The starting design was an antibody Fv modelled against a DUF7352 domain-containing protein from Bacteria candidate phyla. Structures and outcomes alike were computed, so every binding effect below is a prediction.

Target: MRTIYKYPIPIEGAFEIELPTGAMILSFQSQNGVPCIWAMVDTGFVEEERSFRLFGTGHPIGNIPKGVSLHYIGTMQQSQIPPLVWHLFEEAKK

Starting design: VH: QVQLQQPGADLVRPGVSVKLSCKASGYDIILHGTNWVKQRPGQGLEWIGMIYAILDRIRLSQKFKDKATLTVDKSSSTAYMQLSSPTSEDSAVYYCARNSPLGWAFDYWGQGTLVTVSA VL: DIVLTQSPASLTVSLGQRATISCRASKSIPENEWLDQEWYQQKPGQPPKLLIYRDSFLESGIPARFSGSGSRTDFTLTINPVEADDVATYYCQQSGPRTRTFGGGTKLEIK

In silico complex, binder last:
């Protein structure tokens, strides 16, 4: 069955989550103070591990490993005072 | 202000499991990984493991797989580490530390709990 | 598993001089994997304090006389100039998706 699921995520510089194969990530937003991604999924597919990187505005990204690319997903404002703004990327191997 | 509060000391009899606490304030404990670090007197730092409450994920170093159990109680904003079957080798200071949102650095640390396993 | 070897085990310097602490990994993390390198300061009776994260960036509130540099296998903390407040033990760390390793520590003393 094709549908849209919500996946809460940590405020961590790197993390992995299990998603059905072929899941299409739609957005990255806060819901009631919890950072989440929404993805279009097919619930009949096996799950696979997908890898993500989270960066704050002005935070160093560092050296991207050889053969790795970052695909931008979205930006979420966690708070205005102090301003905490997070940028989510999915890690892909070349 | 981000703070991690730990009891200063715990006296433990050999073989009696002990549960160490780490109370977080100033942030949501489920959104950040909580790490545990061992330091024997006069010695260096050893990473025990971590727990990501929001992902229901626990990672333990190989050395501590059968020694440590990590949990989080969201309602009290407290992380716990249970040491099973303590021996004198478990006498140490135990720190809890928060993962930095910048990566894998530990940006805030508790003051540590001195565990003494009586002979 | 990776072992981090710090050298020297202890270091004595004069005020105002440069101190250099080295950290060497027993093997290299593959270049296609993320790897961050940290430095911590620890004074007696206190928890460790983060100085340097992601190889070379200063944590908030840390003086610019601390700096980190090096490669994935050999990296250093430099303190220049050394001040009296810098008497402490220093630990390197390598961290990544599957890596959490501390060095053995380096005790810094002032002549």
């Amino acid at each position: 069955m094709r549908t849209i699921y919500k996946y809460p995520i940590p405020i961590e510089g790197a993390f992995e989550i299990e998603l059905p194969t072929g899941a299409m990530i739609l957005s990255f937003q806060s819901q009631n103070g919890v950072p989440c991604i929404w993805a279009m999924v097919d619930t009949g597919f096996v799950e696979e591990e997908r890898s993500f990187r989270l960066f704050g505005t002005g935070h160093p990204i560092g050296n991207i490993p050889k053969g790795v690319s970052l695909h931008y997903i979205g930006t979420m404002q966690q708070s205005q005072i102090p301003p905490l703004v997070w940028h989510l990327f999915e890690e892909a191997k070349k | 202000q981000v703070q991690l509060q730990q009891p200063g000391a715990d006296l433990v009899r050999p073989g009696v499991s002990v549960k160490l606490s780490c109370k977080a304030s100033g942030y949501d404990i489920i959104l950040h990984g909580t790490n545990w670090v061992k330091q024997r007197p006069g010695q260096g730092l050893e990473w025990i493991g971590m727990i990501y409450a929001i992902l229901d994920r626990i990672r333990l170093s190989q050395k501590f797989k059968d020694k440590a159990t990590l949990t989080v109680d969201k309602s009290s904003s407290t992380a716990y580490m249970q040491l099973s079957s303590p021996t004198s080798e478990d006498s140490a200071v135990y720190y809890c530390a928060r993962n930095s949102p910048l990566g894998w650095a530990f940006d805030y640390w508790g003051q540590g709990t001195l565990v003494t396993v009586s002979a | 598993d990776i072992v981090l070897t710090q050298s020297p085990a202890s270091l004595t310097v004069s005020l105002g001089q440069r101190a250099t602490i080295s950290c060497r990994a027993s093997k290299s993390i593959p270049e296609n994997e993320w790897l961050d390198q940290e430095w911590y300061q620890q004074k007696p009776g206190q928890p460790p304090k983060l100085l340097i994260y992601r190889d070379s960036f200063l944590e908030s509130g840390i003086p610019a006389r601390f700096s980190g540099s090096g490669s994935r296998t050999d990296f250093t903390l430099t303190i220049n100039p050394v001040e009296a407040d810098d008497v402490a033990t220093y630990y390197c760390q390598q961290s990544g998706p599957r890596t959490r390793t501390f060095g053995g520590g380096t005790k810094l003393e002032i002549k």

The heavy chain gripped the target from P8 to E16, laying nonpolar side chains on P10 and I11 and hydrogen bonding to E12. The light chain covered target R53 and the loop around P60 and P65. Numbering is sequential within each chain.

## Trial 1: heavy I54R

Heavy I54, in CDR-H2, rested against target P8, I9 and P10. With arginine there, predicted affinity fell sharply. The new side chain kept only P8, suggesting that a long, charged group suited this nonpolar patch poorly.

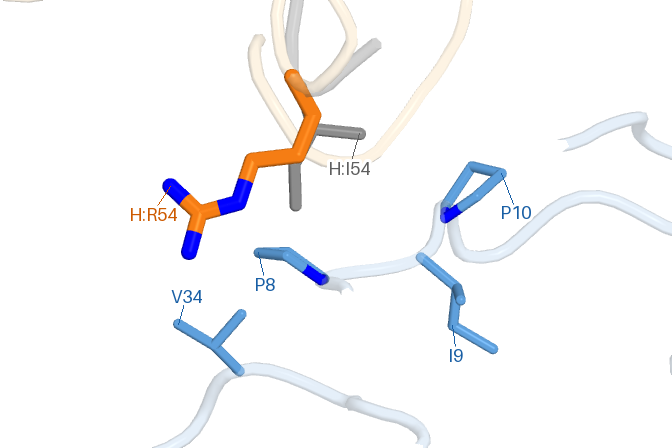
Heavy I54R, with the old side chain gray, the new one orange and target P8, I9, P10 and V34 blue. Only one of the repeated predictions is pictured each time, with dashes for its possible hydrogen bonds; the discussion ignores those that don't recur across predictions.

## Trial 2: heavy L31I+L102Y

Heavy L31 in CDR-H1 touched target I11 and P35, while heavy L102 in CDR-H3 touched target H59. The paired substitutions were predicted to be neutral, leaving the starting design as the incumbent. Isoleucine preserved leucine's contacts; tyrosine hydrogen bonded to H59 and reached target W86, without evident net benefit.

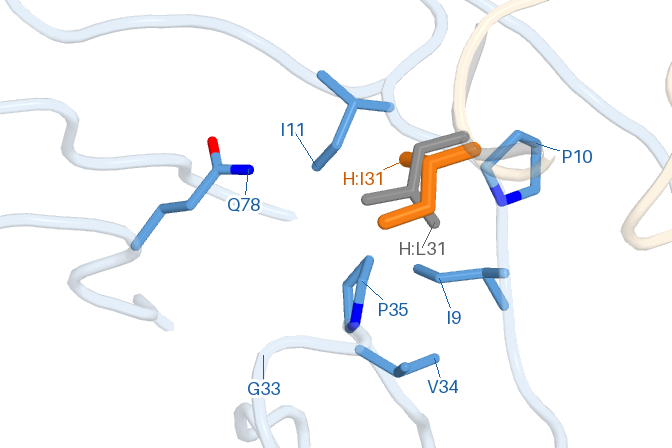
Heavy L31I near target I11, V34 and P35.

## Trial 3: heavy L102K

Lysine next replaced the leucine beside target H59. Predicted affinity rose, and this variant became the incumbent. Lysine still touched only H59, so its own contacts did not explain the gain. Shifts elsewhere may have contributed, including a new hydrogen bond from heavy H32 to the target I11 backbone, although other polar contacts disappeared.

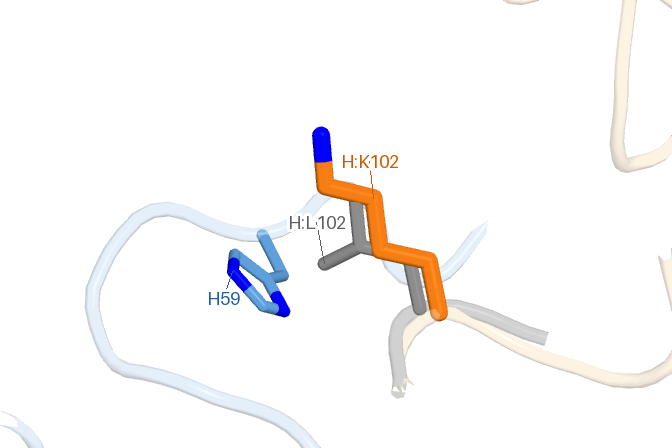
Heavy L102K beside target H59.

## Trial 4: light N32L+F57L

Light N32 in CDR-L1 contacted target G67 and K93, and light F57 in CDR-L2 covered target P60 and G62. With leucine at both positions, the design was predicted to bind much worse. Light L32 had no stable partner, light L57 retained only P60, and light Y53 lost its contact with that proline. Thinner packing probably mattered, but neither substitution was tested alone.

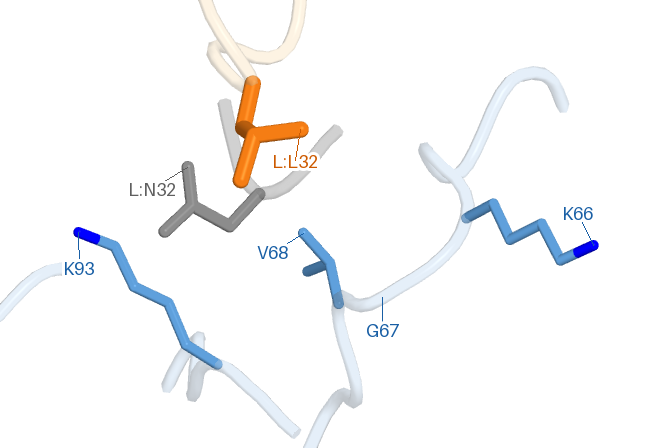
Light N32L with target K66, G67, V68 and K93.

## Trial 5: heavy L55F

In CDR-H2, heavy L55 lay against target P10 and I17. Phenylalanine was predicted to be deleterious. It kept both partners, but heavy R59 and light R98 lost their salt bridges to target E16, perhaps because the bulkier ring disturbed the neighbouring interface.

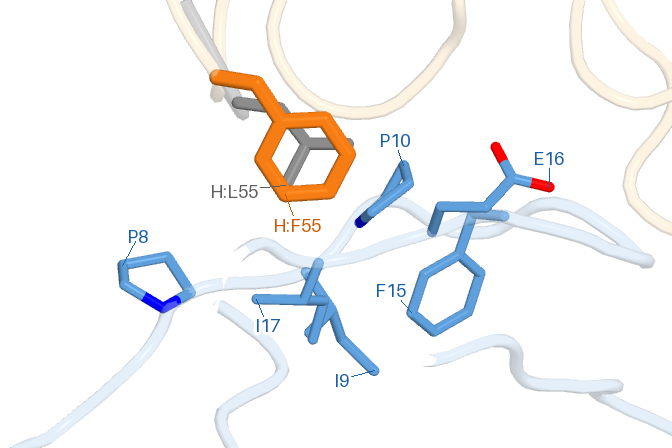
Heavy L55F near target P10, E16 and I17.

## Trial 6: heavy H32Q+K102L

Heavy H32 in CDR-H1 leaned on target I11 and hydrogen bonded to its backbone, while heavy K102 touched target H59. Predicted affinity fell steeply when both were replaced. Their packing survived, but glutamine lacked the hydrogen bond, and light-chain salt bridges to target E16 and R53 vanished. Undoing trial 3 probably explained part of the fall, and losing the histidine the rest.

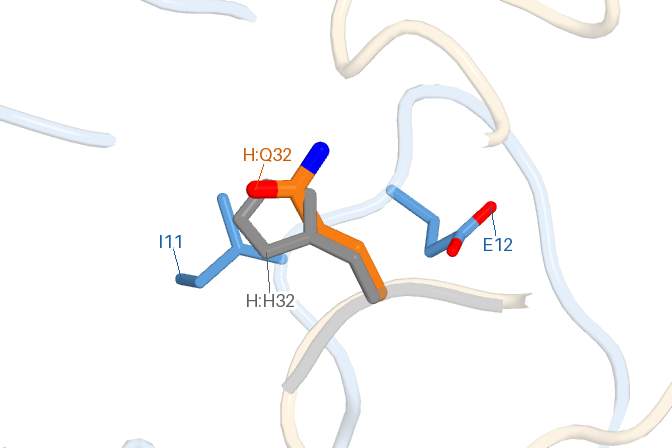
Heavy H32Q beside target I11 and E12.

## Trial 7: heavy D28N

Heavy D28, in CDR-H1, had no persistent contact with the target. Asparagine was predicted to be harmless, and the incumbent stayed. It found no partner either, suggesting that this charge lay too far away to matter.

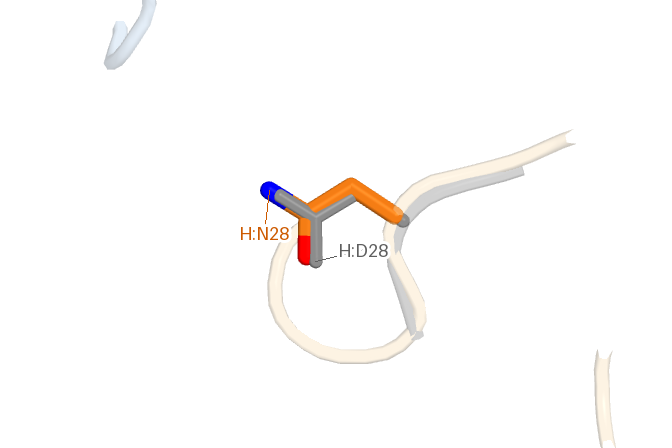
Heavy D28N, with no target residue near enough to draw.

## Trial 8: heavy L31R

Besides touching target I11 and P35, heavy L31 formed a backbone hydrogen bond with I11. The arginine variant was predicted to bind worse. It kept that bond and added one to the target G33 backbone, but exchanged P35 for target V34. Since isoleucine had retained P35, nonpolar contact with this proline seemed more valuable than the extra bond.

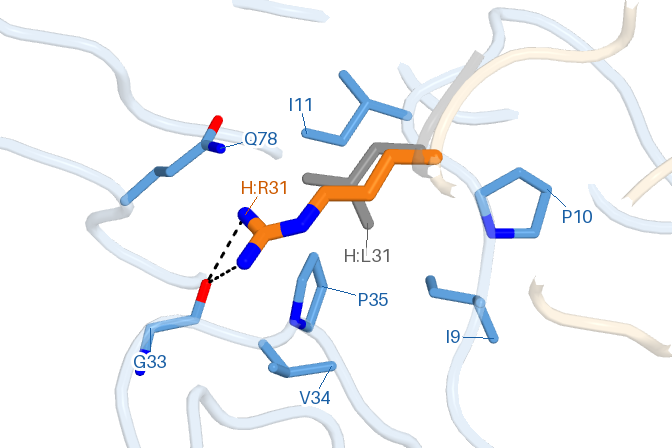
Heavy L31R among target I11, G33, V34 and P35.

## Trial 9: heavy Y52R

Heavy Y52 in CDR-H2 lay against target E12 and hydrogen bonded to it. Arginine was predicted to be beneficial and joined heavy K102 in the incumbent. It formed salt bridges with target E12 and E16, touched F15 and hydrogen bonded to the A14 backbone. Its positive guanidinium group, with several hydrogen bond donors, probably complemented this acidic stretch better than a tyrosine hydroxyl.

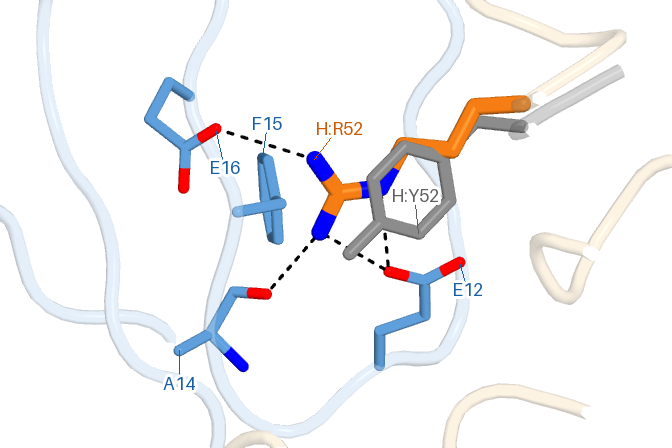
Heavy Y52R with target E12, A14, F15 and E16.

## Trial 10: heavy S100E

Heavy S100 in CDR-H3 now shared a backbone hydrogen bond with target G13. Glutamate lowered predicted affinity. The bond disappeared, and the new residue only grazed target E12 and G13. A larger, negative side chain near E12 may have pushed the loop away.

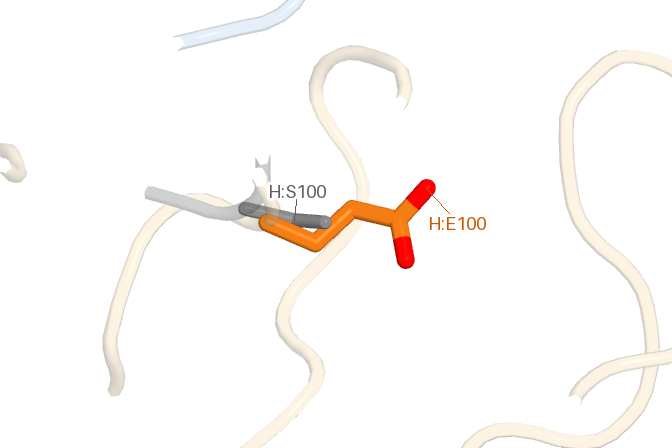
Heavy S100E, with no target residue within drawing range.

## Trial 11: heavy R52L

Leucine replaced the arginine that bridged target E12 and E16. This substitution was predicted to be harmful. Leucine touched target P10 and E12 but could form no salt bridge. With tyrosine also inferior to arginine, charge pairing appeared to be what this position rewarded.

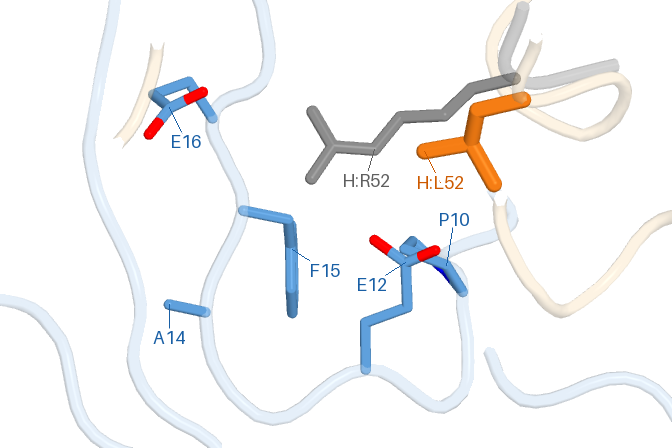
Heavy R52L near target P10, E12 and E16.

## Trial 12: heavy L31G+L55N

Heavy L31 covered target I11 and P35, and heavy L55 covered target P10 and I17. Replacing both leucines reduced predicted affinity. Glycine kept only the backbone bond to I11, and asparagine made no lasting contact. Lost hydrophobic packing was the likely cause, though each position's share remained unknown.

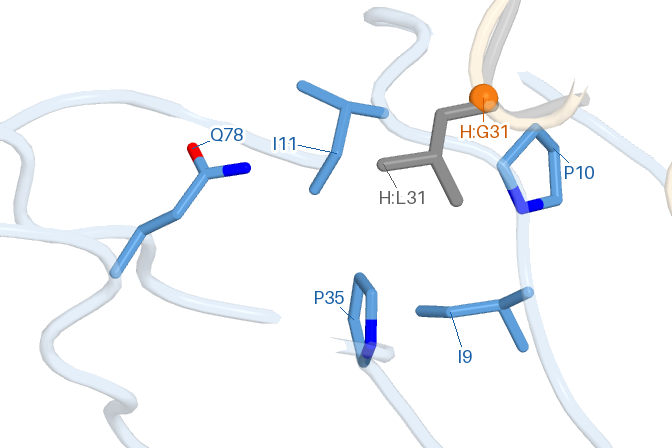
Heavy L31G beside target P10, I11 and P35.

## Trial 13: heavy W104R + light W34Y

Heavy W104 in CDR-H3 contacted target A14, F15 and E16; light W34 in CDR-L1 sat among target R53, I64, P65, V68, L70 and E91. The double variant was predicted to bind better and became the incumbent. Heavy R104 kept A14 and formed a salt bridge with E16, despite approaching the positive R53. Light Y34 retained all those neighbours except L70, while light R54 and D55 gained contacts with target N63. Either the salt bridge or a resettled light chain could have helped; the substitutions were not separated.

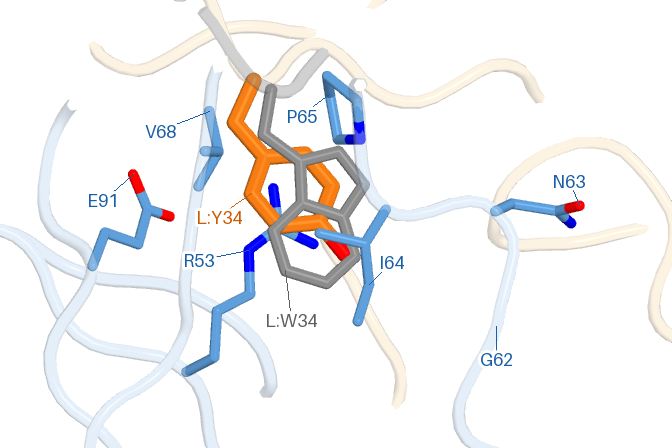
Light W34Y among target R53, I64, P65, V68 and E91.

## Trial 14: heavy R104Y

Heavy R104 touched target A14 and paired with E16, close to target R53. Tyrosine left predicted affinity about the same and was not kept. It hydrogen bonded to E16 and rested against A14 and R53, so relief of charge repulsion may have offset the lost salt bridge.

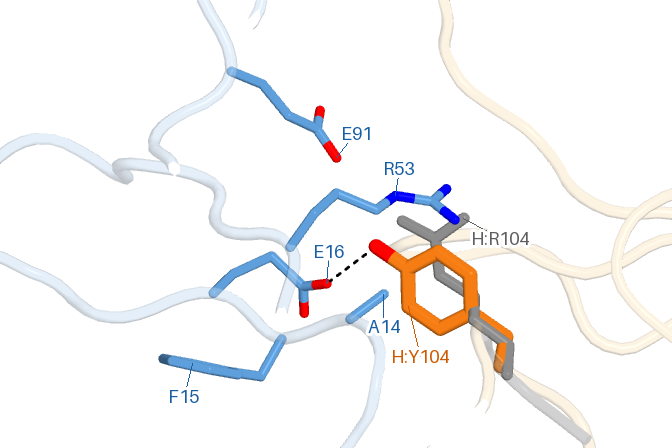
Heavy R104Y with target A14, E16 and R53.

## Trial 15: heavy I54V

Heavy I54 still lay on target P8, I9 and P10. Shortening it to valine was predicted to be neutral, and the incumbent remained. Unlike arginine, valine preserved these contacts, suggesting that a compact, branched hydrophobic side chain sufficed.

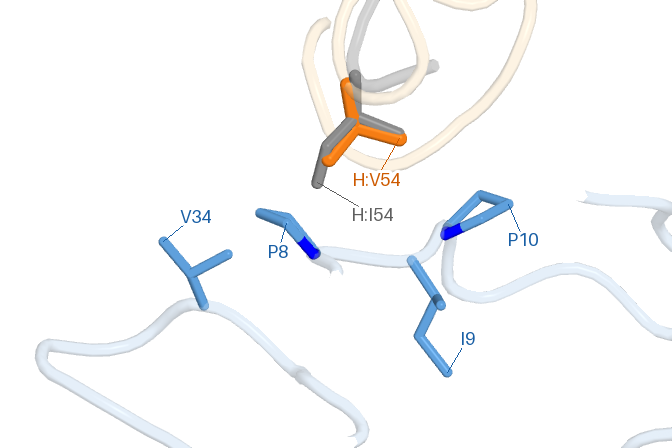
Heavy I54V against target P8, I9 and P10.

## The final design and the target's preferences

The best design carried heavy Y52R+L102K+W104R and light W34Y, and was predicted to bind far better than the start, with a confidently modelled interface.

Final design: VH: QVQLQQPGADLVRPGVSVKLSCKASGYDIILHGTNWVKQRPGQGLEWIGMIRAILDRIRLSQKFKDKATLTVDKSSSTAYMQLSSPTSEDSAVYYCARNSPKGRAFDYWGQGTLVTVSA VL: DIVLTQSPASLTVSLGQRATISCRASKSIPENEYLDQEWYQQKPGQPPKLLIYRDSFLESGIPARFSGSGSRTDFTLTINPVEADDVATYYCQQSGPRTRTFGGGTKLEIK

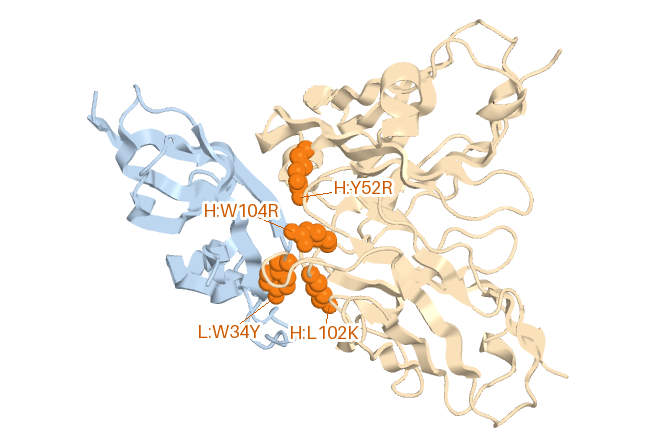
The final complex, with the target pale blue, the binder pale orange and the substituted side chains as orange spheres.

The predictions favored arginine at heavy 52, facing target E12 and E16, flanked by aliphatic packing: leucine or isoleucine at heavy 31, isoleucine or valine at heavy 54, and leucine at heavy 55. They preferred lysine to leucine at heavy 102 and accepted arginine or tyrosine at heavy 104, both able to engage target E16. Evidence from paired substitutions also supported keeping heavy H32, light N32 and light F57, while either tryptophan or tyrosine at light 34 covered the patch around target P65.

They disfavored arginine at the nonpolar contacts of heavy 31 and 54, aromatic bulk at heavy 55, glutamate at heavy 100 near target E12, and stripping hydrophobic contact from heavy 31 and 55 together.